# Refining a nanobody against a Zunongwangia response regulator receiver

A tyrosine on a target β-strand was the landmark of this site, offering both an aromatic ring for packing and a backbone for hydrogen bonding. It belonged to a response regulator receiver from Zunongwangia, and the binder was a nanobody (VHH).

Target sequence: MPKTFHTYIIDDDPVFIFGLKFLLNMENFAQQIKTFANGEEAIAELQKNKKLPEIIFLDLNMPVMDGWEFLDWFVLQEKLAPIAIYVTSSSIDPRDLDRVKKYGAKIRGYLYKPLHKEQIDNIRKDVEE

Starting nanobody: QVQLVESGGGLVQAGGSLRLSCAASGATSDINYYTWFRQAPGKEREFVAAVQWSNGRLTYLPSVKGRFTISRDNAKNTVYLQMSSLKPEDTAVYYCGGLSDFVNFRKGWGRYWGQGTQVTVSS

The two are predicted to dock like this:
């Protein structure tokens, strides 16, 4: 059996969260999934002295603290460097992809919603290398 | 490998029209967006237009909306940019771009560029 991953989903869209959780379970991808409606909630959990996620799926447009604000914080956290973070987006504007890329090597990739099996397979390969 | 090859550039008088083509070949099945960007001398590369493969949704740079039309011929794996009412400020190298559903920043897969085609609009 392929490795399963402790996973965070940071997204305010309950329809997307439901669909992604379903997909991740069907693909035997996640050992545990925690979901957060905004960056502030996710940061609070990440600052606890507990087991960190191996993978984060991060949406950019959220209330309270959006994905850009989360990324600004995340890339400064040396302890979080092992976490594989993938930005998820429904934005048709490719300039958002270019902006995410400027955060550098700490961000693994950019995924266009909706997510499907092929992307999950590619993420597994990327993390295992 | 994905290969994007632009054609159709050239010299045209202000008010004229050109149709750019971008032929896509190779492992194109994962490409979800086709884009046009342009780069004028001394300027940064500028987004011009995009089409999303799965639903046909279109986006345009405001200054070209109504003058430029992006379209796709699925059978030929080709994307077009129909440019009309051309102005000297449209002078640039035009680049075709492709984006897969998953862009891998570490290995650089999922974001593809053509070599560009020159468009020159004389007054």
């Amino acid at each position: 059996m392929p490795k399963t991953f402790h996973t965070y989903i940071i997204d305010d869209d309950p329809v997307f969260i439901f669909g992604l959780k379903f997909l991740l379970n069907m693909e035997n991808f996640a050992q545990q999934i925690k979901t957060f409606a905004n960056g502030e909630e996710a940061i609070a959990e990440l600052q606890k002295n507990k087991k960190l996620p191996e993978i984060i799926f991060l949406d950019l447009n959220m209330p309270v603290m959006d994905g850009w604000e989360f990324l600004d914080w995340f890339v400064l956290q040396e302890k979080l460097a092992p976490i594989a973070i993938y930005v998820t987006s429904s934005s048709i504007d490719p300039r958002d992809l270019d902006r995410v890329k400027k955060y550098g090597a700490k961000i693994r990739g950019y995924l266009y919603k909706p997510l499907h099996k092929e992307q999950i397979d590619n993420i597994r390969k990327d993390v295992e290398e | 490998q994905v290969q994007l090859v632009e054609s159709g550039g050239g010299l045209v008088q202000a008010g004229g029209s050109l149709r750019l083509s971008c032929a896509a070949s190779g492992a194109t099945s994962d490409i979800n967006y086709y884009t046009w960007f342009r780069q004028a001398p001394g300027k940064e590369r500028e987004f011009v237009a995009a089409v999303q493969w799965s639903n046909g949704r279109l986006t345009y740079l405001p200054s070209v909306k109504g003058r430029f039309t992006i379209s796709r011929d699925n059978a030929k794996n080709t994307v077009y940019l129909q440019m009309s009412s051309l102005k000297p400020e449209d002078t640039a190298v035009y680049y075709c771009g492709g984006l897969s559903d998953f862009v891998n920043f570490r290995k650089g897969w999922g974001r593809y560029w053509g070599q560009g085609t020159q468009v020159t609009v004389s007054s």

Nothing was assayed, so all structures and effects on binding are model predictions. Numbering runs sequentially along each chain rather than following an antibody scheme.

At the start, the binder's CDR3 paired with the backbone of target Tyr112, Tyr110 and Arg108, while CDR1, CDR2 and framework residues covered target Ile92 and Pro94. Each round modified the best design so far, called the reference.

## Round 1: Leu99→Tyr, Phe102→Trp, Arg111→Gly

With the reference as the baseline, these CDR3 replacements sharply lowered predicted affinity. Leu99 had packed on target Pro94 and Tyr112, Phe102 on Tyr86, Leu111, Asn122 and Ile123, and Arg111 had touched Leu97 and formed a salt bridge with Asp98. No reliable complex emerged, so crowding by larger rings could not be separated from the lost charge.

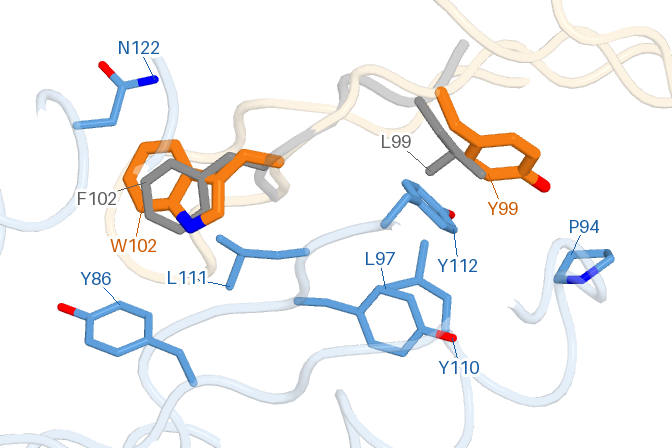
Phe102→Trp and Leu99→Tyr near target Tyr86, Pro94, Leu111 and Tyr112, with old side chains gray, new ones orange and target residues blue. Each close-up shows one of several predicted models, with close polar atoms joined by dashes; some don't hold up in repeat predictions, and the text doesn't count them.

## Round 2: Asn32→Phe

The binder with this CDR1 replacement roughly matched the reference in predicted binding. Asn32 had no stable contact, whereas the new ring packed on target Tyr112. Binder Leu99 lost touch with target Pro94, perhaps offsetting that gain, and the reference stayed.

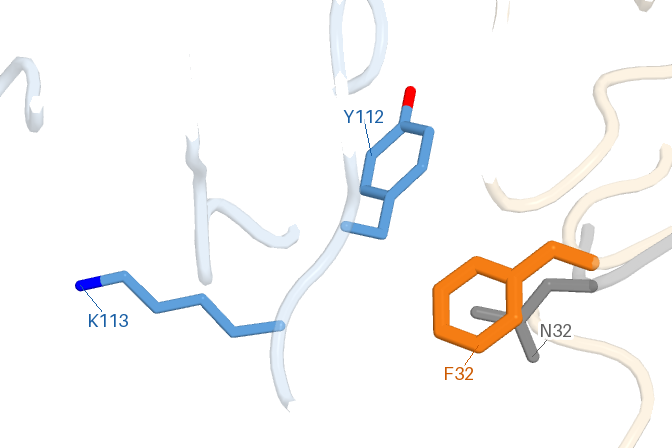
Asn32→Phe beside target Tyr112 and Lys113.

## Round 3: Asp101→Gly

This CDR3 variant was predicted to lose much of its affinity. Asp101 had paired with the backbone of target Tyr112 and hydrogen-bonded to His116 and Gln119. Glycine gave no dependable binding geometry, possibly because its flexibility loosened the paired stretch.

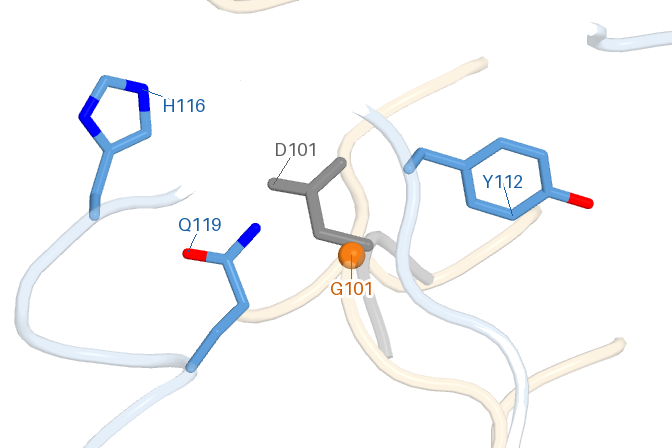
Asp101→Gly near target Tyr112, His116 and Gln119.

## Round 4: Leu99→Phe

With this CDR3 replacement, the binder was expected to bind far less avidly, and the model could not place it with confidence. Leucine had fitted against target Pro94 and Tyr112, a space that may suit a branched aliphatic group better than a rigid ring.

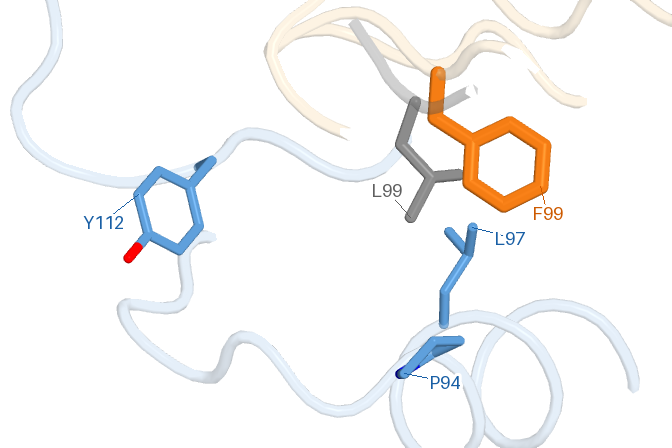
Leu99→Phe among target Pro94, Leu97 and Tyr112.

## Round 5: Asp30→Glu, Tyr33→Glu, Asn104→Gly

Against the reference, this set cut computed affinity steeply and left the complex uncertain. In CDR1, position 30 stayed acidic where it had been near target Glu118, and a charge replaced the ring that had packed on Ile92 and Tyr112. CDR3 lost the asparagine that hydrogen-bonded to target Asp126. Any of these could have contributed.

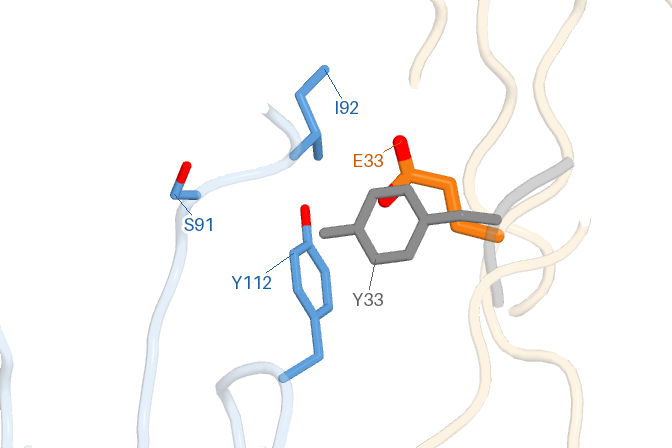
Tyr33→Glu near target Ser91, Ile92 and Tyr112.

## Round 6: Asp30→Asn, Thr35→Val, Phe105→Arg

This binder badly underperformed the reference in the model, with no credible docking. In CDR1, Asp30 had faced target Glu118 and Thr35 had touched Pro94. CDR3's Phe105 had nestled among target Leu97, Val100, Lys101 and Ile107 through Tyr110. Arginine seemed ill-suited to that largely hydrophobic pocket with basic edges, but was not tested alone.

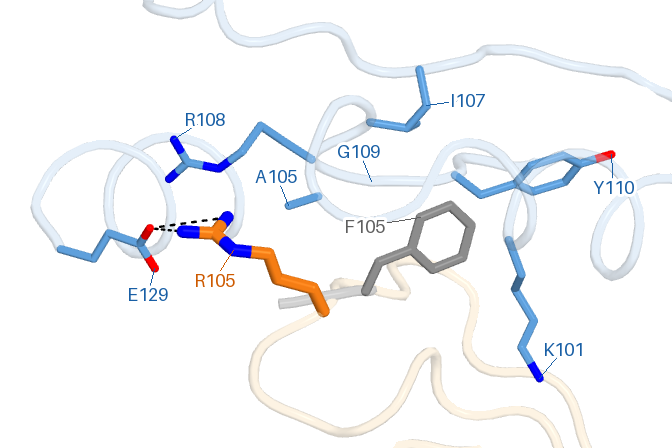
Phe105→Arg among target Lys101, Ile107, Arg108 and Tyr110.

## Round 7: Val103→Tyr

This CDR3 variant was predicted to suffer a large loss of affinity. Valine, a good strand former, had packed on target Leu97 while pairing with the Tyr110 backbone. Tyrosine yielded no trustworthy complex and was probably too bulky there.

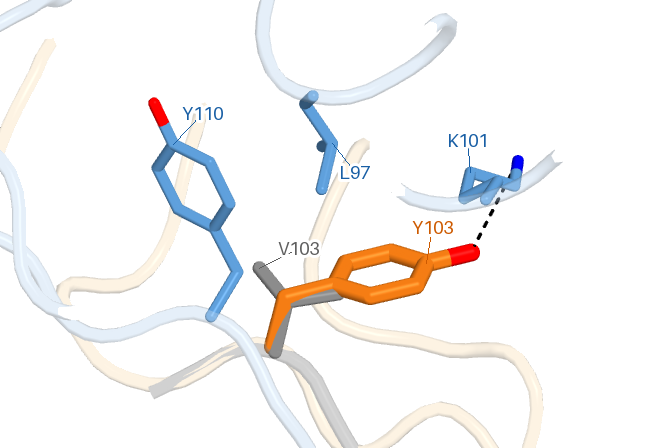
Val103→Tyr near target Leu97, Lys101 and Tyr110.

## Round 8: Arg57→Ser, Phe102→Leu, Val103→Pro

With these replacements, the binder was expected to bind much more weakly, and its position was unresolved. CDR2's Arg57 had packed on target Ile92, and Phe102 had filled the patch around Tyr86 and Leu111. Both became smaller. Proline also lacks an amide hydrogen, which could have disrupted pairing with target Tyr110, though individual effects remained unknown.

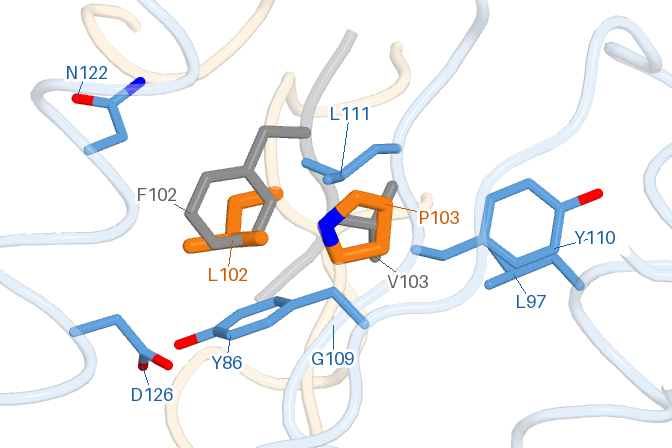
Phe102→Leu and Val103→Pro near target Tyr86, Leu97, Tyr110 and Leu111.

## Round 9: Leu58→Thr

Relative to the reference, this CDR2 replacement greatly raised predicted affinity and was carried forward. Both residues only grazed target Ile92, and binder Leu99 lost its contact with Pro94, so the contacts did not explain the gain. Threonine's preference for strands may have steadied the binder itself.

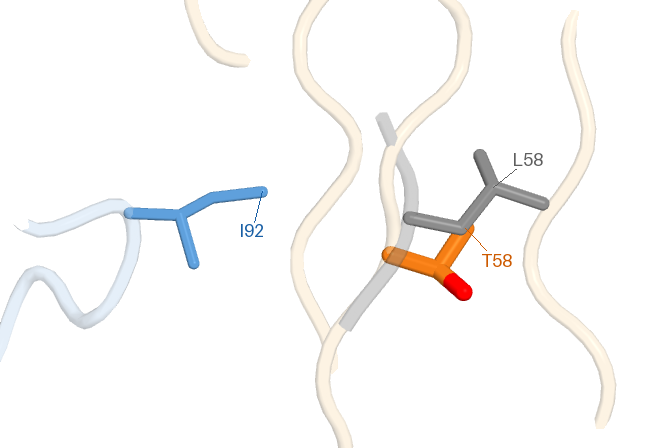
Leu58→Thr beside target Ile92.

## Round 10: Tyr33→Val

The binder with this CDR1 replacement outbound the reference in the model and succeeded it. Valine kept the packing on target Ile92 and Tyr112. Binder Arg57 gained a hydrogen bond to the target's Ser90 backbone, and Thr59 reached Asp93. A smaller hydrophobic side chain may have let CDR2 settle closer.

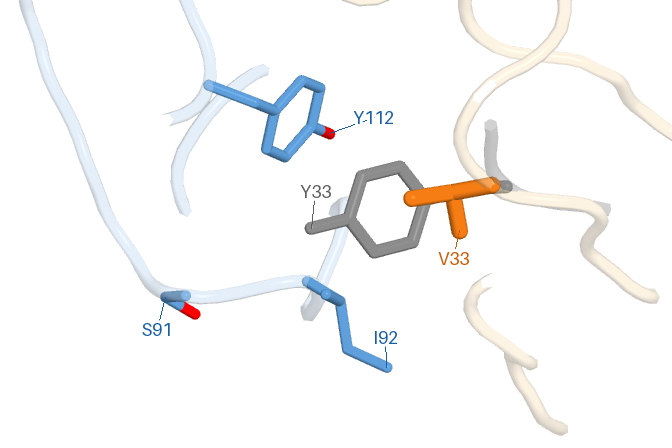
Tyr33→Val near target Ser91, Ile92 and Tyr112.

## Round 11: Arg111→Lys

This CDR3 variant was predicted to lose a great deal of affinity. The salt bridge with target Asp98 survived, and binder Asn32 even gained packing on Tyr112, leaving the drop unexplained by contacts. Arginine's broad guanidinium group may have engaged the carboxylate better than lysine's amine.

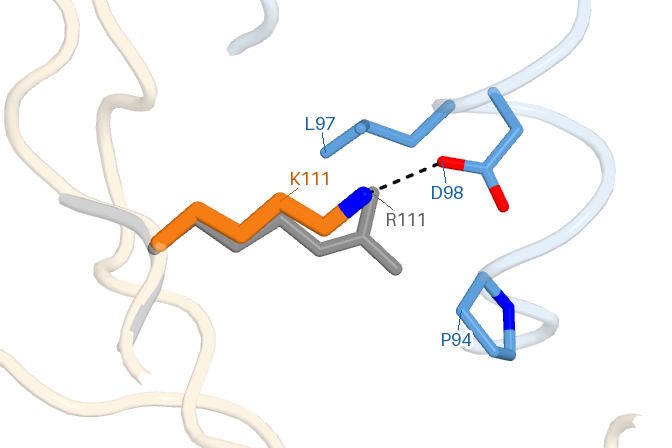
Arg111→Lys near target Pro94, Leu97 and Asp98.

## Round 12: Leu99→Phe, Asp101→Glu, Arg106→Lys

With these CDR3 replacements, the binder was expected to bind far less tightly. Glu101 preserved aspartate's contacts, but Phe99 touched target Tyr112 without Pro94. Lys106 lost arginine's salt bridge and hydrogen bond to target Asp126 while remaining near the like-charged Arg108. Contacts also shifted elsewhere, with binder Ala50 gaining target Ile92 and Arg57 losing it. No single cause was isolated.

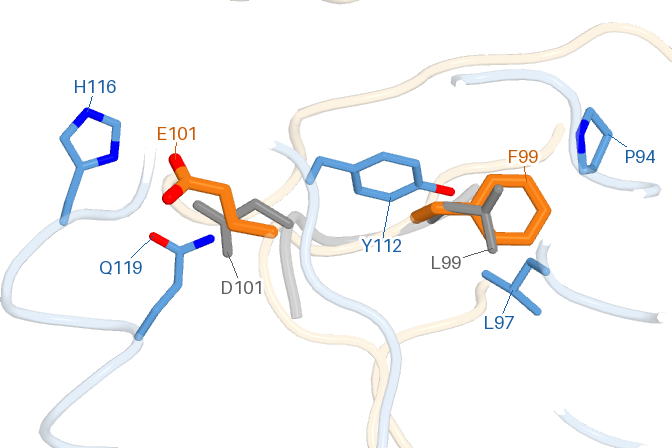
Asp101→Glu and Leu99→Phe near target Pro94, Tyr112, His116 and Gln119.

## Round 13: Asn32→Phe, Thr35→Tyr, Asp101→Ser

Taking the reference as the baseline, this combination raised computed affinity and was kept. In CDR1, Phe32 packed on target Tyr112, which asparagine had only brushed, and Tyr35 took over the contact with Pro94. In CDR3, Ser101 gave up target His116 and Gln119 but retained backbone pairing with Tyr112, suggesting that the carboxylate was dispensable here. Binder Leu99 also gained packing on target Leu97, and Arg106 on Arg108. The credit belonged to the set as a whole.

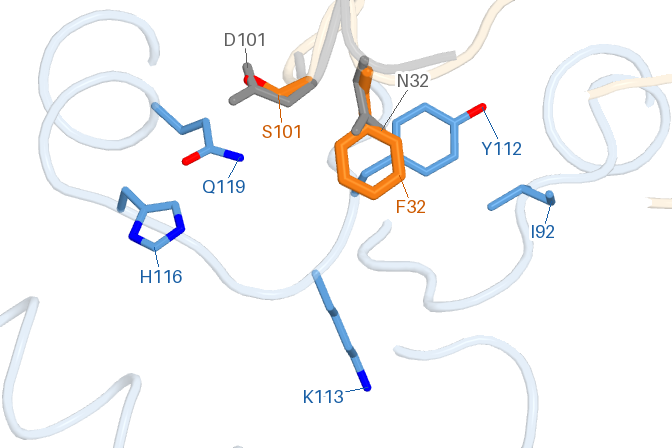
Asp101→Ser and Asn32→Phe near target Tyr112, His116 and Gln119.

## Round 14: Ser101→Thr

The binder with this CDR3 replacement fell short of the reference in predicted binding. Backbone pairing with target Tyr112 persisted, but binder Val33 lost contact with that tyrosine. The added methyl branch may have disturbed the local fit.

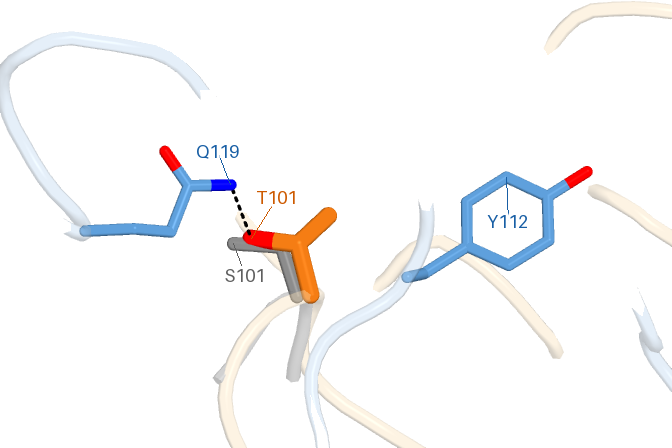
Ser101→Thr beside target Tyr112 and Gln119.

## Round 15: Arg111→Lys

On the updated reference, this variant was predicted to lose affinity. Lysine kept the salt bridge to target Asp98 but lacked the packing arginine now made on Leu97. Together with round 11, this suggested that positive charge alone was insufficient.

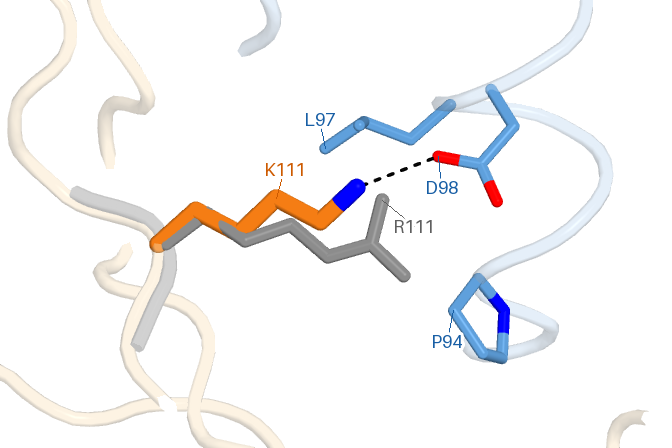
Arg111→Lys alongside target Leu97 and Asp98.

## Round 16: Phe32→Asn

With this CDR1 reversion, the binder was expected to bind less avidly. Asparagine still touched target Tyr112, presumably over less surface, and binder Trp109 lost its packing on target Asn122. The phenylalanine, neutral in round 2, therefore appeared useful in this background.

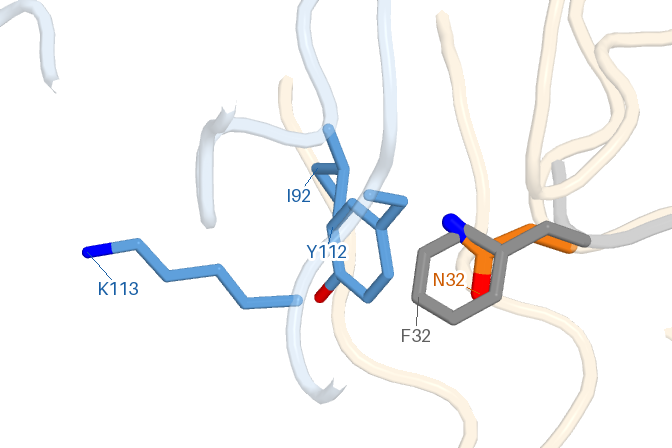
Phe32→Asn near target Ile92, Tyr112 and Lys113.

## The final design

The best design came from round 13 and carried Asn32→Phe, Tyr33→Val, Thr35→Tyr, Leu58→Thr and Asp101→Ser. It was predicted to bind far better than the starting nanobody, with a confidently modelled interface.

Final nanobody: QVQLVESGGGLVQAGGSLRLSCAASGATSDIFVYYWFRQAPGKEREFVAAVQWSNGRTTYLPSVKGRFTISRDNAKNTVYLQMSSLKPEDTAVYYCGGLSSFVNFRKGWGRYWGQGTQVTVSS

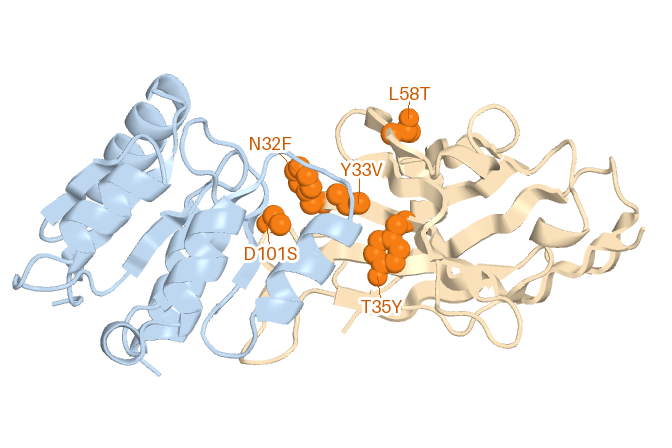
The final complex, with the target pale blue, the binder pale orange and side chains that differ from the start as orange spheres.

## What this target wants from a binder

The predictions favored a CDR3 that paired with the backbone of target Tyr112, Tyr110 and Arg108 through binder positions 101, 103 and 105. Aliphatic Leu99 and compact Val103 suited the surface around target Leu97. Phe102 and Phe105 filled the hydrophobic patches on either side of the strand, although neither was varied alone. Serine or aspartate served at binder position 101.

Around target Ile92, Pro94 and Tyr112, the preferred binder combined a small hydrophobic residue at 33 with aromatics at 32 and 35, the latter tested only in combination. Threonine was favored at 58 despite minimal contact. Target Asp98 was best met by Arg111, while binder Asn104 and Arg106 engaged Asp126, and Lys107 paired with Glu129.

The predictions argued against aromatic rings at binder positions 99 and 103, glycine or threonine at 101, and lysine at 111.